# Designing a minibinder against an HTH luxR-type domain-containing protein

The target is an HTH luxR-type domain-containing protein from a marine metagenome.

Target sequence: MNYENKWVRFYSEFSRHNNAFIKAFTISNPRVSSSQFRVCAYLKAGYNTREIAEEMGLSIRSVESHRYRIRRKLKVKRAESLIMHLHGQY

Starting binder sequence: MKREELKEKAKRVLKIIVEELKKRGFVVKEANSFFIEDDPEKIVFGRVLFAPKKSKEYSPNEYEVYFELEEINEENAKEKLEEILNE

Co-folded model of the target and the binder:
Amino acid sequence: MNYENKWVRFYSEFSRHNNAFIKAFTISNPRVSSSQFRVCAYLKAGYNTREIAEEMGLSIRSVESHRYRIRRKLKVKRAESLIMHLHGQY
Amino acid sequence: MKREELKEKAKRVLKIIVEELKKRGFVVKEANSFFIEDDPEKIVFGRVLFAPKKSKEYSPNEYEVYFELEEINEENAKEKLEEILNE
């Protein structure tokens, strides 16, 4: 499976509708890795952990680990949902 | 500490947290423990996803909390939950 092609197709459409999110997110979070950014984009677009794992060729556990590390980098508040944070802050 | 012992500890701590959340009127959507792969410290986490019982909307009142089990145990679990809910 060519996961880079999946990303390119997704991002082409995502970027057309989420330009403000992308700008605000990348300005606010310059140390986020490419894989972490992709997880955030899928989450913002409404993908769940299983769907993200399929799109990126990762295990469900690996996506959960990405989500935990993303929460720490974005300084998501202790009880705040990561998905709610992405929709509310950017 | 052995991974099996950490996994059993995580299950016991998570059970305490879930029971306390239910007593306080929350609906617990998910409660999981897992290890972070490729993390040098291999931190064991408890994760809970929960919401108020009478939420009219699915998203706005959803809460997601991670516990690092080196910071939480059976004896302090309720206190840690109280701190988190009051933040």
């Amino acid at each position: 499976m060519n996961y880079e092609n999946k990303w390119v197709r997704f991002y082409s459409e995502f970027s057309r509708h989420n330009n403000a999110f992308i700008k605000a997110f990348t300005i606010s979070n310059p140390r986020v890795s490419s894989s972490q950014f992709r997880v955030c984009a899928y989450l913002k677009a409404g993908y769940n952990t299983r769907e993200i794992a399929e799109e990126m060729g990762l295990s469900i556990r690996s996506v959960e680990s990405h989500r935990y590390r993303i929460r720490r980098k974005l300084k998501v508040k202790r009880a705040e949902s990561l998905i709610m944070h992405l929709h509310g802050q950017y | 500490m052995k991974r099996e012992e950490l996994k059993e500890k995580a299950k016991r701590v998570l059970k305490i947290i879930v029971e306390e959340l239910k007593k306080r009127g929350f609906v617990v959507k998910e409660a999981n423990s897992f290890f972070i792969e490729d993390d040098p410290e291999k931190i064991v986490f408890g994760r809970v996803l929960f919401a108020p019982k009478k939420s009219k909307e699915y998203s706005p009142n959803e809460y997601e909390v991670y516990f690092e089990l080196e910071e939480i145990n059976e004896e302090n679990a309720k206190e840690k939950l109280e701190e988190i809910l009051n933040e």

All structures and changes in binding described here are computed rather than measured.

## 1. Ile36→Leu

In short, Ile36→Leu is predicted to bind far better. In this binder loop, isoleucine packs only against target Tyr68, whereas leucine also reaches target Ser65 and Arg69. Branching farther from the backbone may fit this helical surface better. Nearby, binder Phe35 and Glu37 gain hydrogen bonds to target Arg61 and Ser62, respectively. This variant becomes the parent, the design on which further mutations are made.

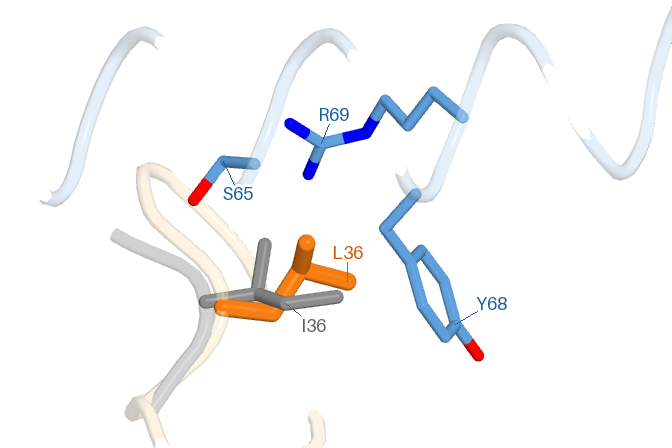
Ile36→Leu beside target Ser65, Tyr68 and Arg69, with the old side chain gray, the new one orange and target residues blue. Throughout, dashed lines are the polar contacts of just the one model drawn; the text goes by what most predictions agree on, which may be fewer bonds.

## 2. Phe45→Ile + Pro60→Ile

In the modelled complex, Phe45→Ile + Pro60→Ile enhances affinity. On the binder's second strand, Ile45 keeps the contact with target Tyr68 but gives up phenylalanine's packing against target Glu64 and Ser65. In a binder loop, Ile60 grazes target Met84, where proline had no stable contact. Neither mutation can be credited alone, and both are carried forward.

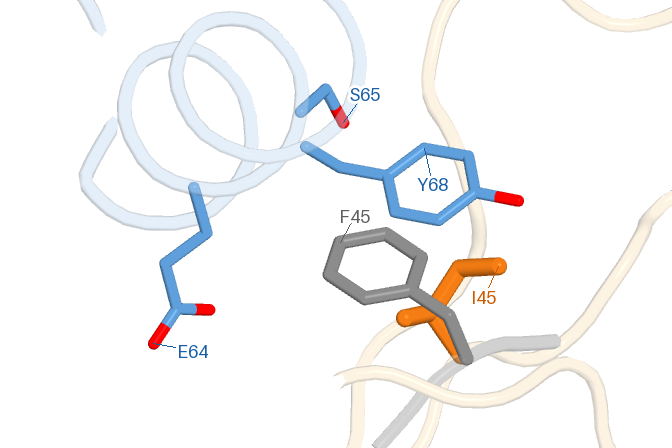
Phe45→Ile beside target Glu64, Ser65 and Tyr68.

## 3. Phe34→Leu + Glu37→Met

Carrying Phe34→Leu + Glu37→Met, the binder is expected to be far weaker than the parent. Binder Phe34 had packed against target Glu64 and Ser65, and binder Glu37 had hydrogen-bonded to target Ser62. The variant cannot be placed reliably, so lost aromatic packing and polar bonding are only possible causes. The parent stands.

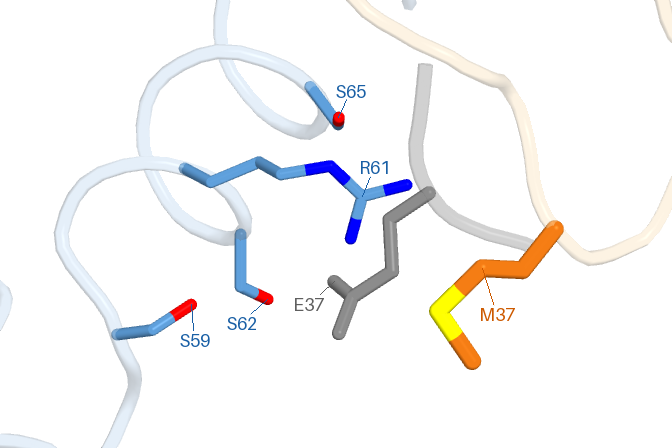
Glu37→Met beside target Ser59, Arg61, Ser62 and Ser65.

## 4. Asp39→Glu

The prediction for Asp39→Glu is worse binding. Either acid in this binder loop only brushes target Arg69, so local contacts do not explain the result, although binder Tyr66 loses a backbone hydrogen bond with target Arg78. Aspartate stays.

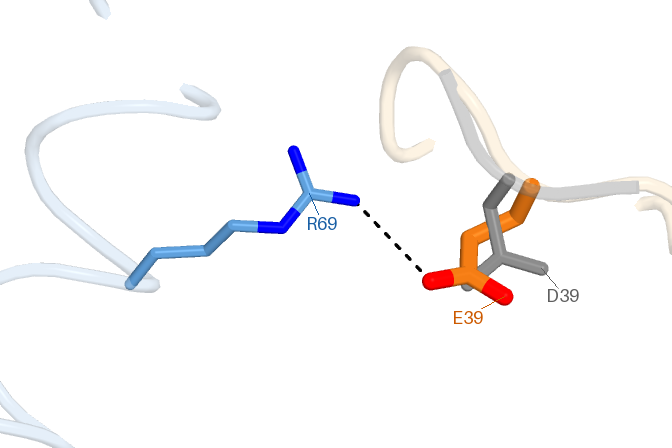
Asp39→Glu beside target Arg69.

## 5. Glu62→Trp

For the computed complex, Glu62→Trp is a strongly affinity-reducing change. Both side chains in this binder loop make only glancing contact with target Ser81 and Met84. Tryptophan thus removes a charge and adds bulk with no evident return in packing, which may account for the loss. It is discarded.

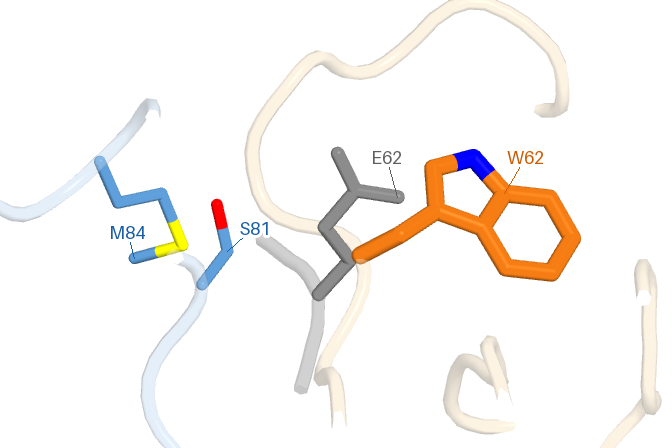
Glu62→Trp beside target Ser81 and Met84.

## 6. Arg47→Leu

With Arg47→Leu, the binder is predicted to be much weaker than the parent. Arg47, on the binder's second strand, lies near the like-charged target Arg67, while leucine makes no lasting contact. The apparent repulsion disappears, but so do the contacts of binder Phe35 with target Arg61 and binder Leu36 with target Arg69. Arginine may support the binding geometry indirectly, and it is retained.

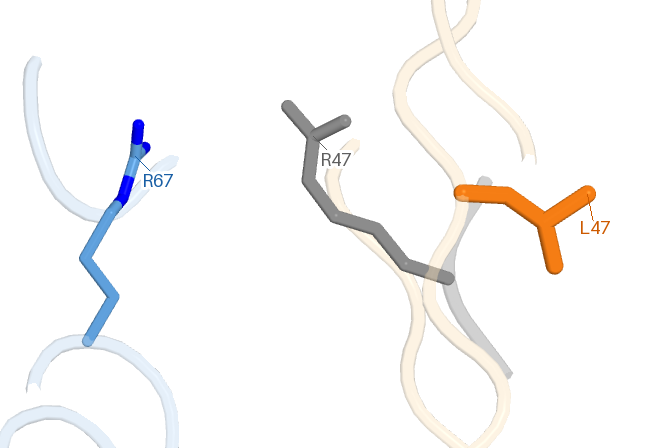
Arg47→Leu beside target Arg67.

## 7. Glu37→Asp + Asp39→Leu

In brief, Glu37→Asp + Asp39→Leu is expected to bind worse. Binder Asp37 keeps the hydrogen bond to target Ser62 and exchanges a backbone hydrogen bond with target Arg69 for a salt bridge. Binder Leu39, like aspartate, hardly meets that arginine. These contacts offer no clear explanation, and the pair is dropped.

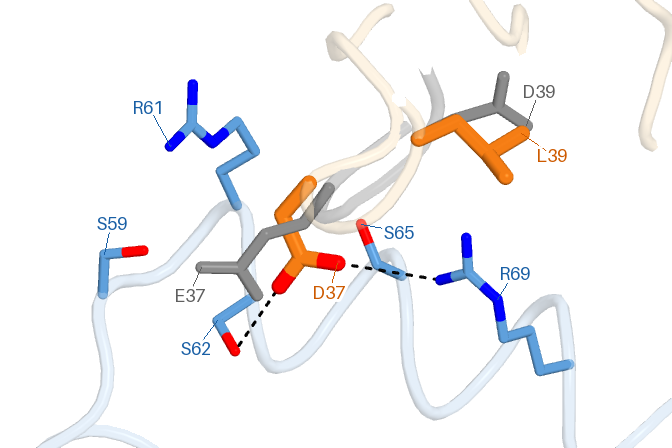
Glu37→Asp + Asp39→Leu beside target Ser59, Arg61, Ser62, Ser65 and Arg69.

## 8. Gly46→Ala

Within the modelled complex, Gly46→Ala is an affinity-enhancing change. Neither residue makes a persistent target contact. Alanine restricts the backbone more than glycine and may steady the binder's second strand. Elsewhere, binder Glu87 replaces binder Glu71 in a salt bridge with target Arg78. This variant becomes the parent.

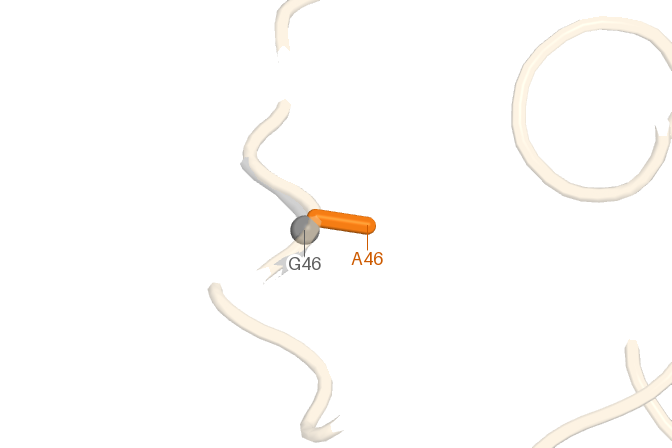
Gly46→Ala, with no target residue near enough to draw.

## 9. Val65→Gly + Tyr66→Ile

Bearing Val65→Gly + Tyr66→Ile, the binder is computed to be far weaker than the parent. On its third strand, Val65 had packed against target Ala79, and Tyr66 against target Tyr68 and Arg71. No dependable bound arrangement emerges. Glycine may loosen the strand, and isoleucine may poorly replace the ring, but their effects cannot be separated. Neither is kept.

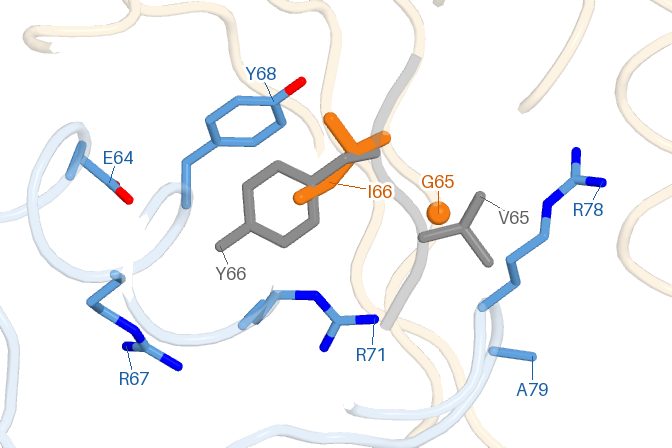
Val65→Gly + Tyr66→Ile overlaid on the parent's pose, beside target residues including Tyr68, Arg71 and Ala79.

## 10. Glu62→Arg

The expected result of Glu62→Arg is worse binding. In the current parent, Glu62 hydrogen-bonds to target Ser81 and packs against it and target Met84. Arginine only skims these residues and target Ile83, suggesting that the shorter, acidic side chain fits better. Glutamate remains.

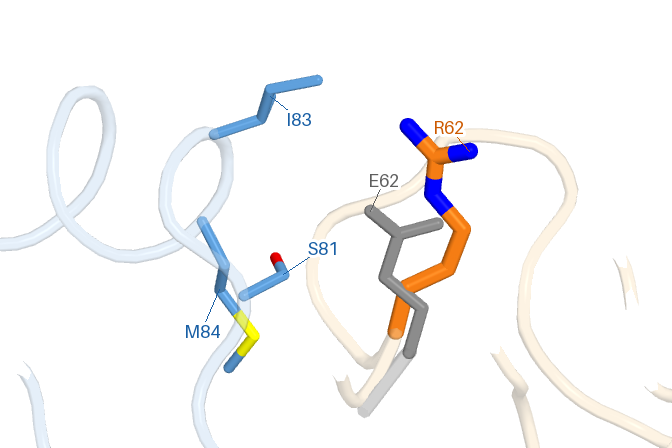
Glu62→Arg beside target Ser81, Ile83 and Met84.

## 11. Asp39→Glu

For the binder that now contains Ala46, Asp39→Glu is predicted to be affinity-neutral. The longer acid turns a marginal contact with target Arg69 into a salt bridge, perhaps offset by the cost of ordering a flexible side chain. The same mutation was unfavorable earlier, so its effect appears to depend on context. The parent is unchanged.

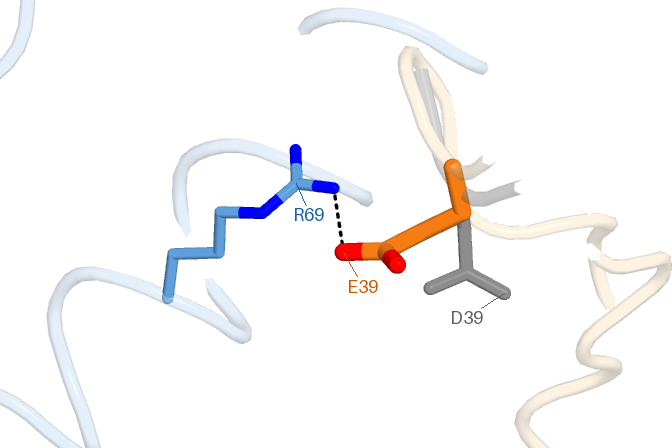
Asp39→Glu near target Arg69.

## 12. Arg47→Ala

Carrying Arg47→Ala, the binder is expected to be much weaker than the parent. Alanine removes the charge near target Arg67 and makes no stable contact itself. Binder Leu36 and Glu37 lose contacts with target Arg69, and binder Ile45 with target Tyr68. As with leucine, this suggests an organizing role for arginine, which stays.

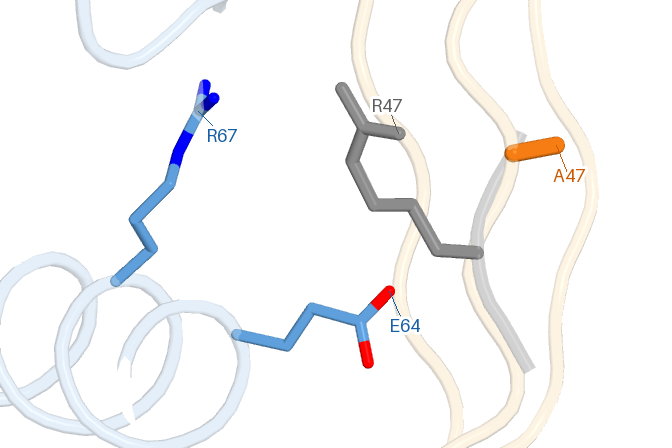
Arg47→Ala beside target Glu64 and Arg67.

## 13. Glu64→Leu + Glu87→Gln

Put briefly, Glu64→Leu + Glu87→Gln gives far worse predicted binding. In the parent's third strand, Glu64 forms salt bridges with target Arg67 and Arg71 and a hydrogen bond to the backbone of target Leu82. Binder Glu87 pairs with target Arg78. The variant has no reliable pose, plausibly because neutral side chains cannot complement these arginines. Both acids are retained.

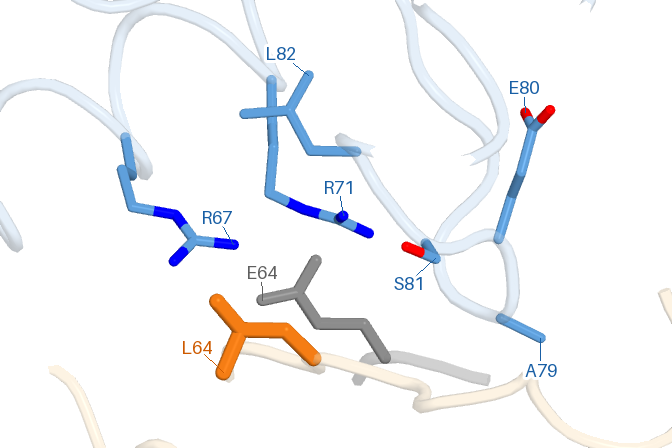
Glu64→Leu beside target residues including Arg67, Arg71 and Leu82.

## 14. Glu37→Leu + Val65→Ala

In the computed complex, Glu37→Leu + Val65→Ala reduces affinity. Binder Leu37 packs against target Arg61, Ser62 and Ser65 but lacks glutamate's hydrogen bond to Ser62. Binder Ala65 loses valine's packing on target Ala79 and only brushes target Arg78. Either loss could matter, and the pair is set aside.

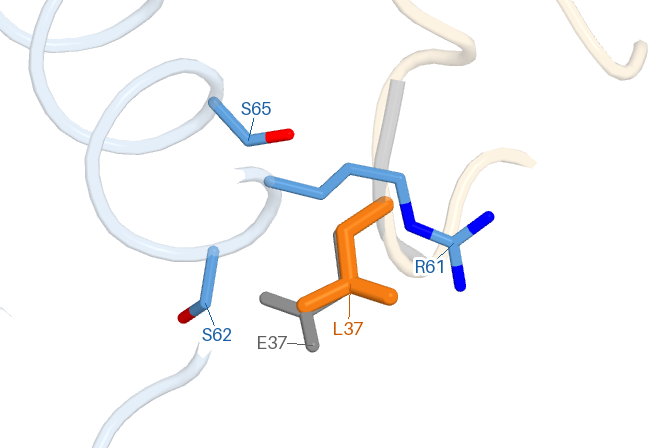
Glu37→Leu beside target Arg61, Ser62 and Ser65.

## 15. Arg47→Glu + Glu62→Ile

With Arg47→Glu + Glu62→Ile, the binder is predicted to be far weaker than the parent. An acid at binder position 47 could in principle attract target Arg67, while isoleucine at 62 cannot form a side-chain hydrogen bond to target Ser81. The complex is too uncertain to assign new contacts, but the result agrees with earlier replacements at both positions. The parent stands.

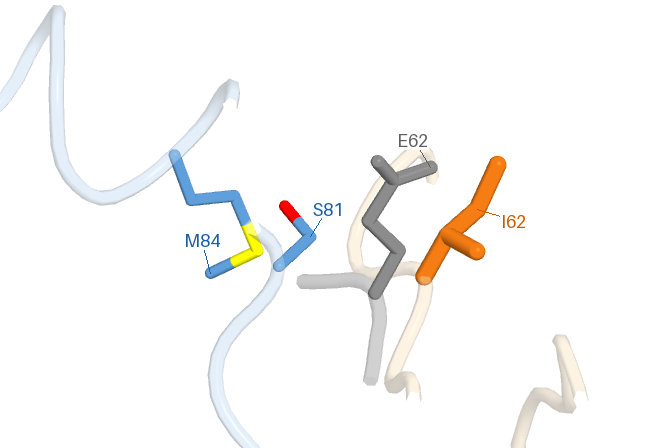
Glu62→Ile beside target Ser81 and Met84.

## 16. Asn61→Ser + Glu68→Pro

The prediction for Asn61→Ser + Glu68→Pro is essentially unchanged binding. Binder loop residue 61 grazes target Met84 in either form. On the binder's third strand, proline replaces a hydrogen bond to target Tyr68 with a faint contact. That bond may be dispensable, unless serine compensates. Neither mutation is adopted.

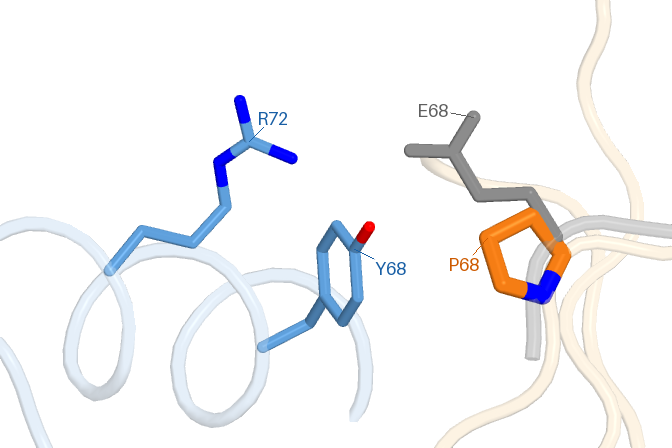
Glu68→Pro beside target Tyr68 and Arg72.

## 17. Leu36→Met + Glu64→Asn

For the modelled complex, Leu36→Met + Glu64→Asn sharply reduces affinity. No trustworthy pose is found. Asparagine cannot reproduce the salt bridges from binder Glu64 to target Arg67 and Arg71, and methionine may fit less well than leucine against target Ser65, Tyr68 and Arg69. Both variants lacking Glu64 fare poorly, although neither isolates it. The pair is rejected.

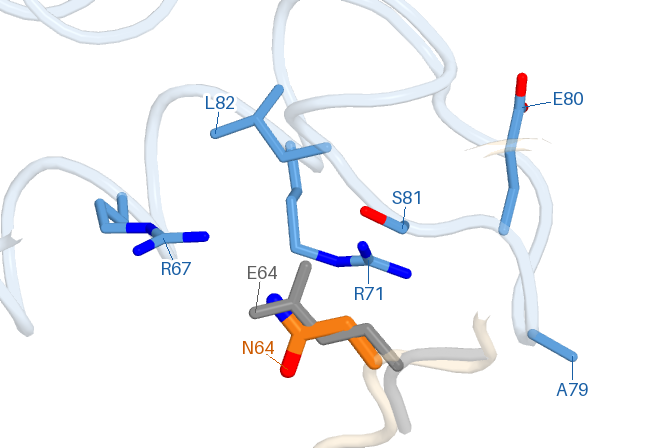
Glu64→Asn overlaid on the parent's pose, beside target residues including Arg67, Arg71 and Leu82.

## 18. Leu36→Ile + Ile45→Phe

Carrying Leu36→Ile + Ile45→Phe, which restores two starting residues, the binder is expected to be weaker than the parent. Both positions still pack against target Tyr68, but binder Ile36 no longer reaches target Ser65 and Arg69, and binder Phe35 loses its backbone hydrogen bond with target Arg61. This mirrors the first variant, though phenylalanine at 45 may also contribute. The parent is kept.

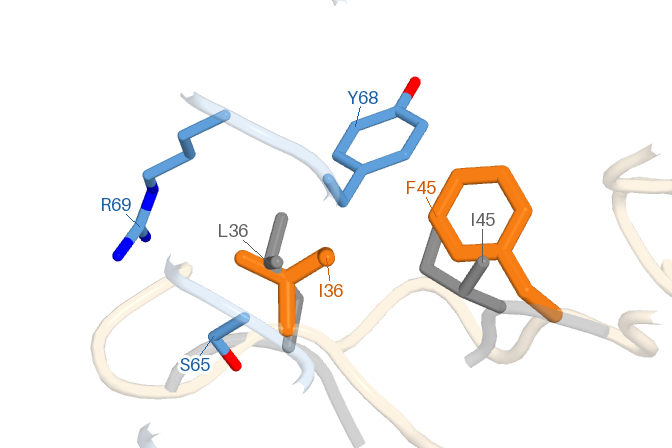
Leu36→Ile + Ile45→Phe beside target Ser65, Tyr68 and Arg69.

## The final design and the target's preferences

The best design is variant 8, carrying Ile36→Leu + Phe45→Ile + Gly46→Ala + Pro60→Ile. It is predicted to bind far better than the starting binder, through a confidently modelled interface.

Final sequence: MKREELKEKAKRVLKIIVEELKKRGFVVKEANSFFLEDDPEKIVIARVLFAPKKSKEYSINEYEVYFELEEINEENAKEKLEEILNE

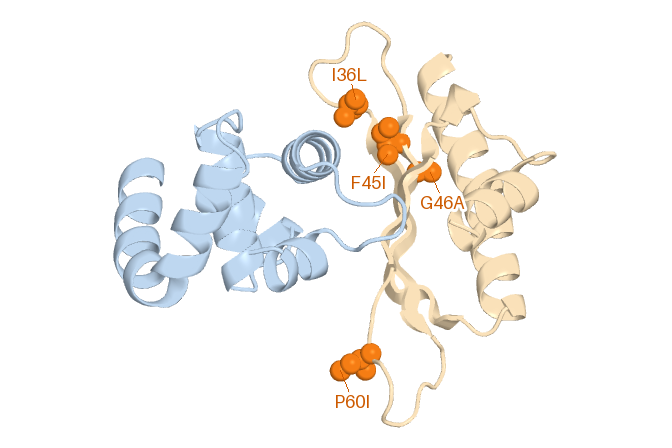
The final complex, with the target pale blue, the binder pale orange and the mutated side chains as orange spheres.

The predictions favor nonpolar packing around target Tyr68, supplied by binder Leu36, Ile45 and Tyr66, with the clearest evidence for leucine at 36. Binder Phe34 and Val65 extend the packing to target Glu64 and Ala79. They also favor glutamates at binder position 64, facing target Arg67 and Arg71, at 62, facing target Ser81, and at 37, facing target Ser62, although only 62 is tested alone. Binder Ala46 and Arg47 appear to help indirectly.

The changes to avoid, on these predictions, are replacing those glutamates, trimming binder Val65 and Tyr66 together, and removing binder Arg47 merely because it lies near a like charge. Variants that add salt bridges to target Arg69 show no computed gain.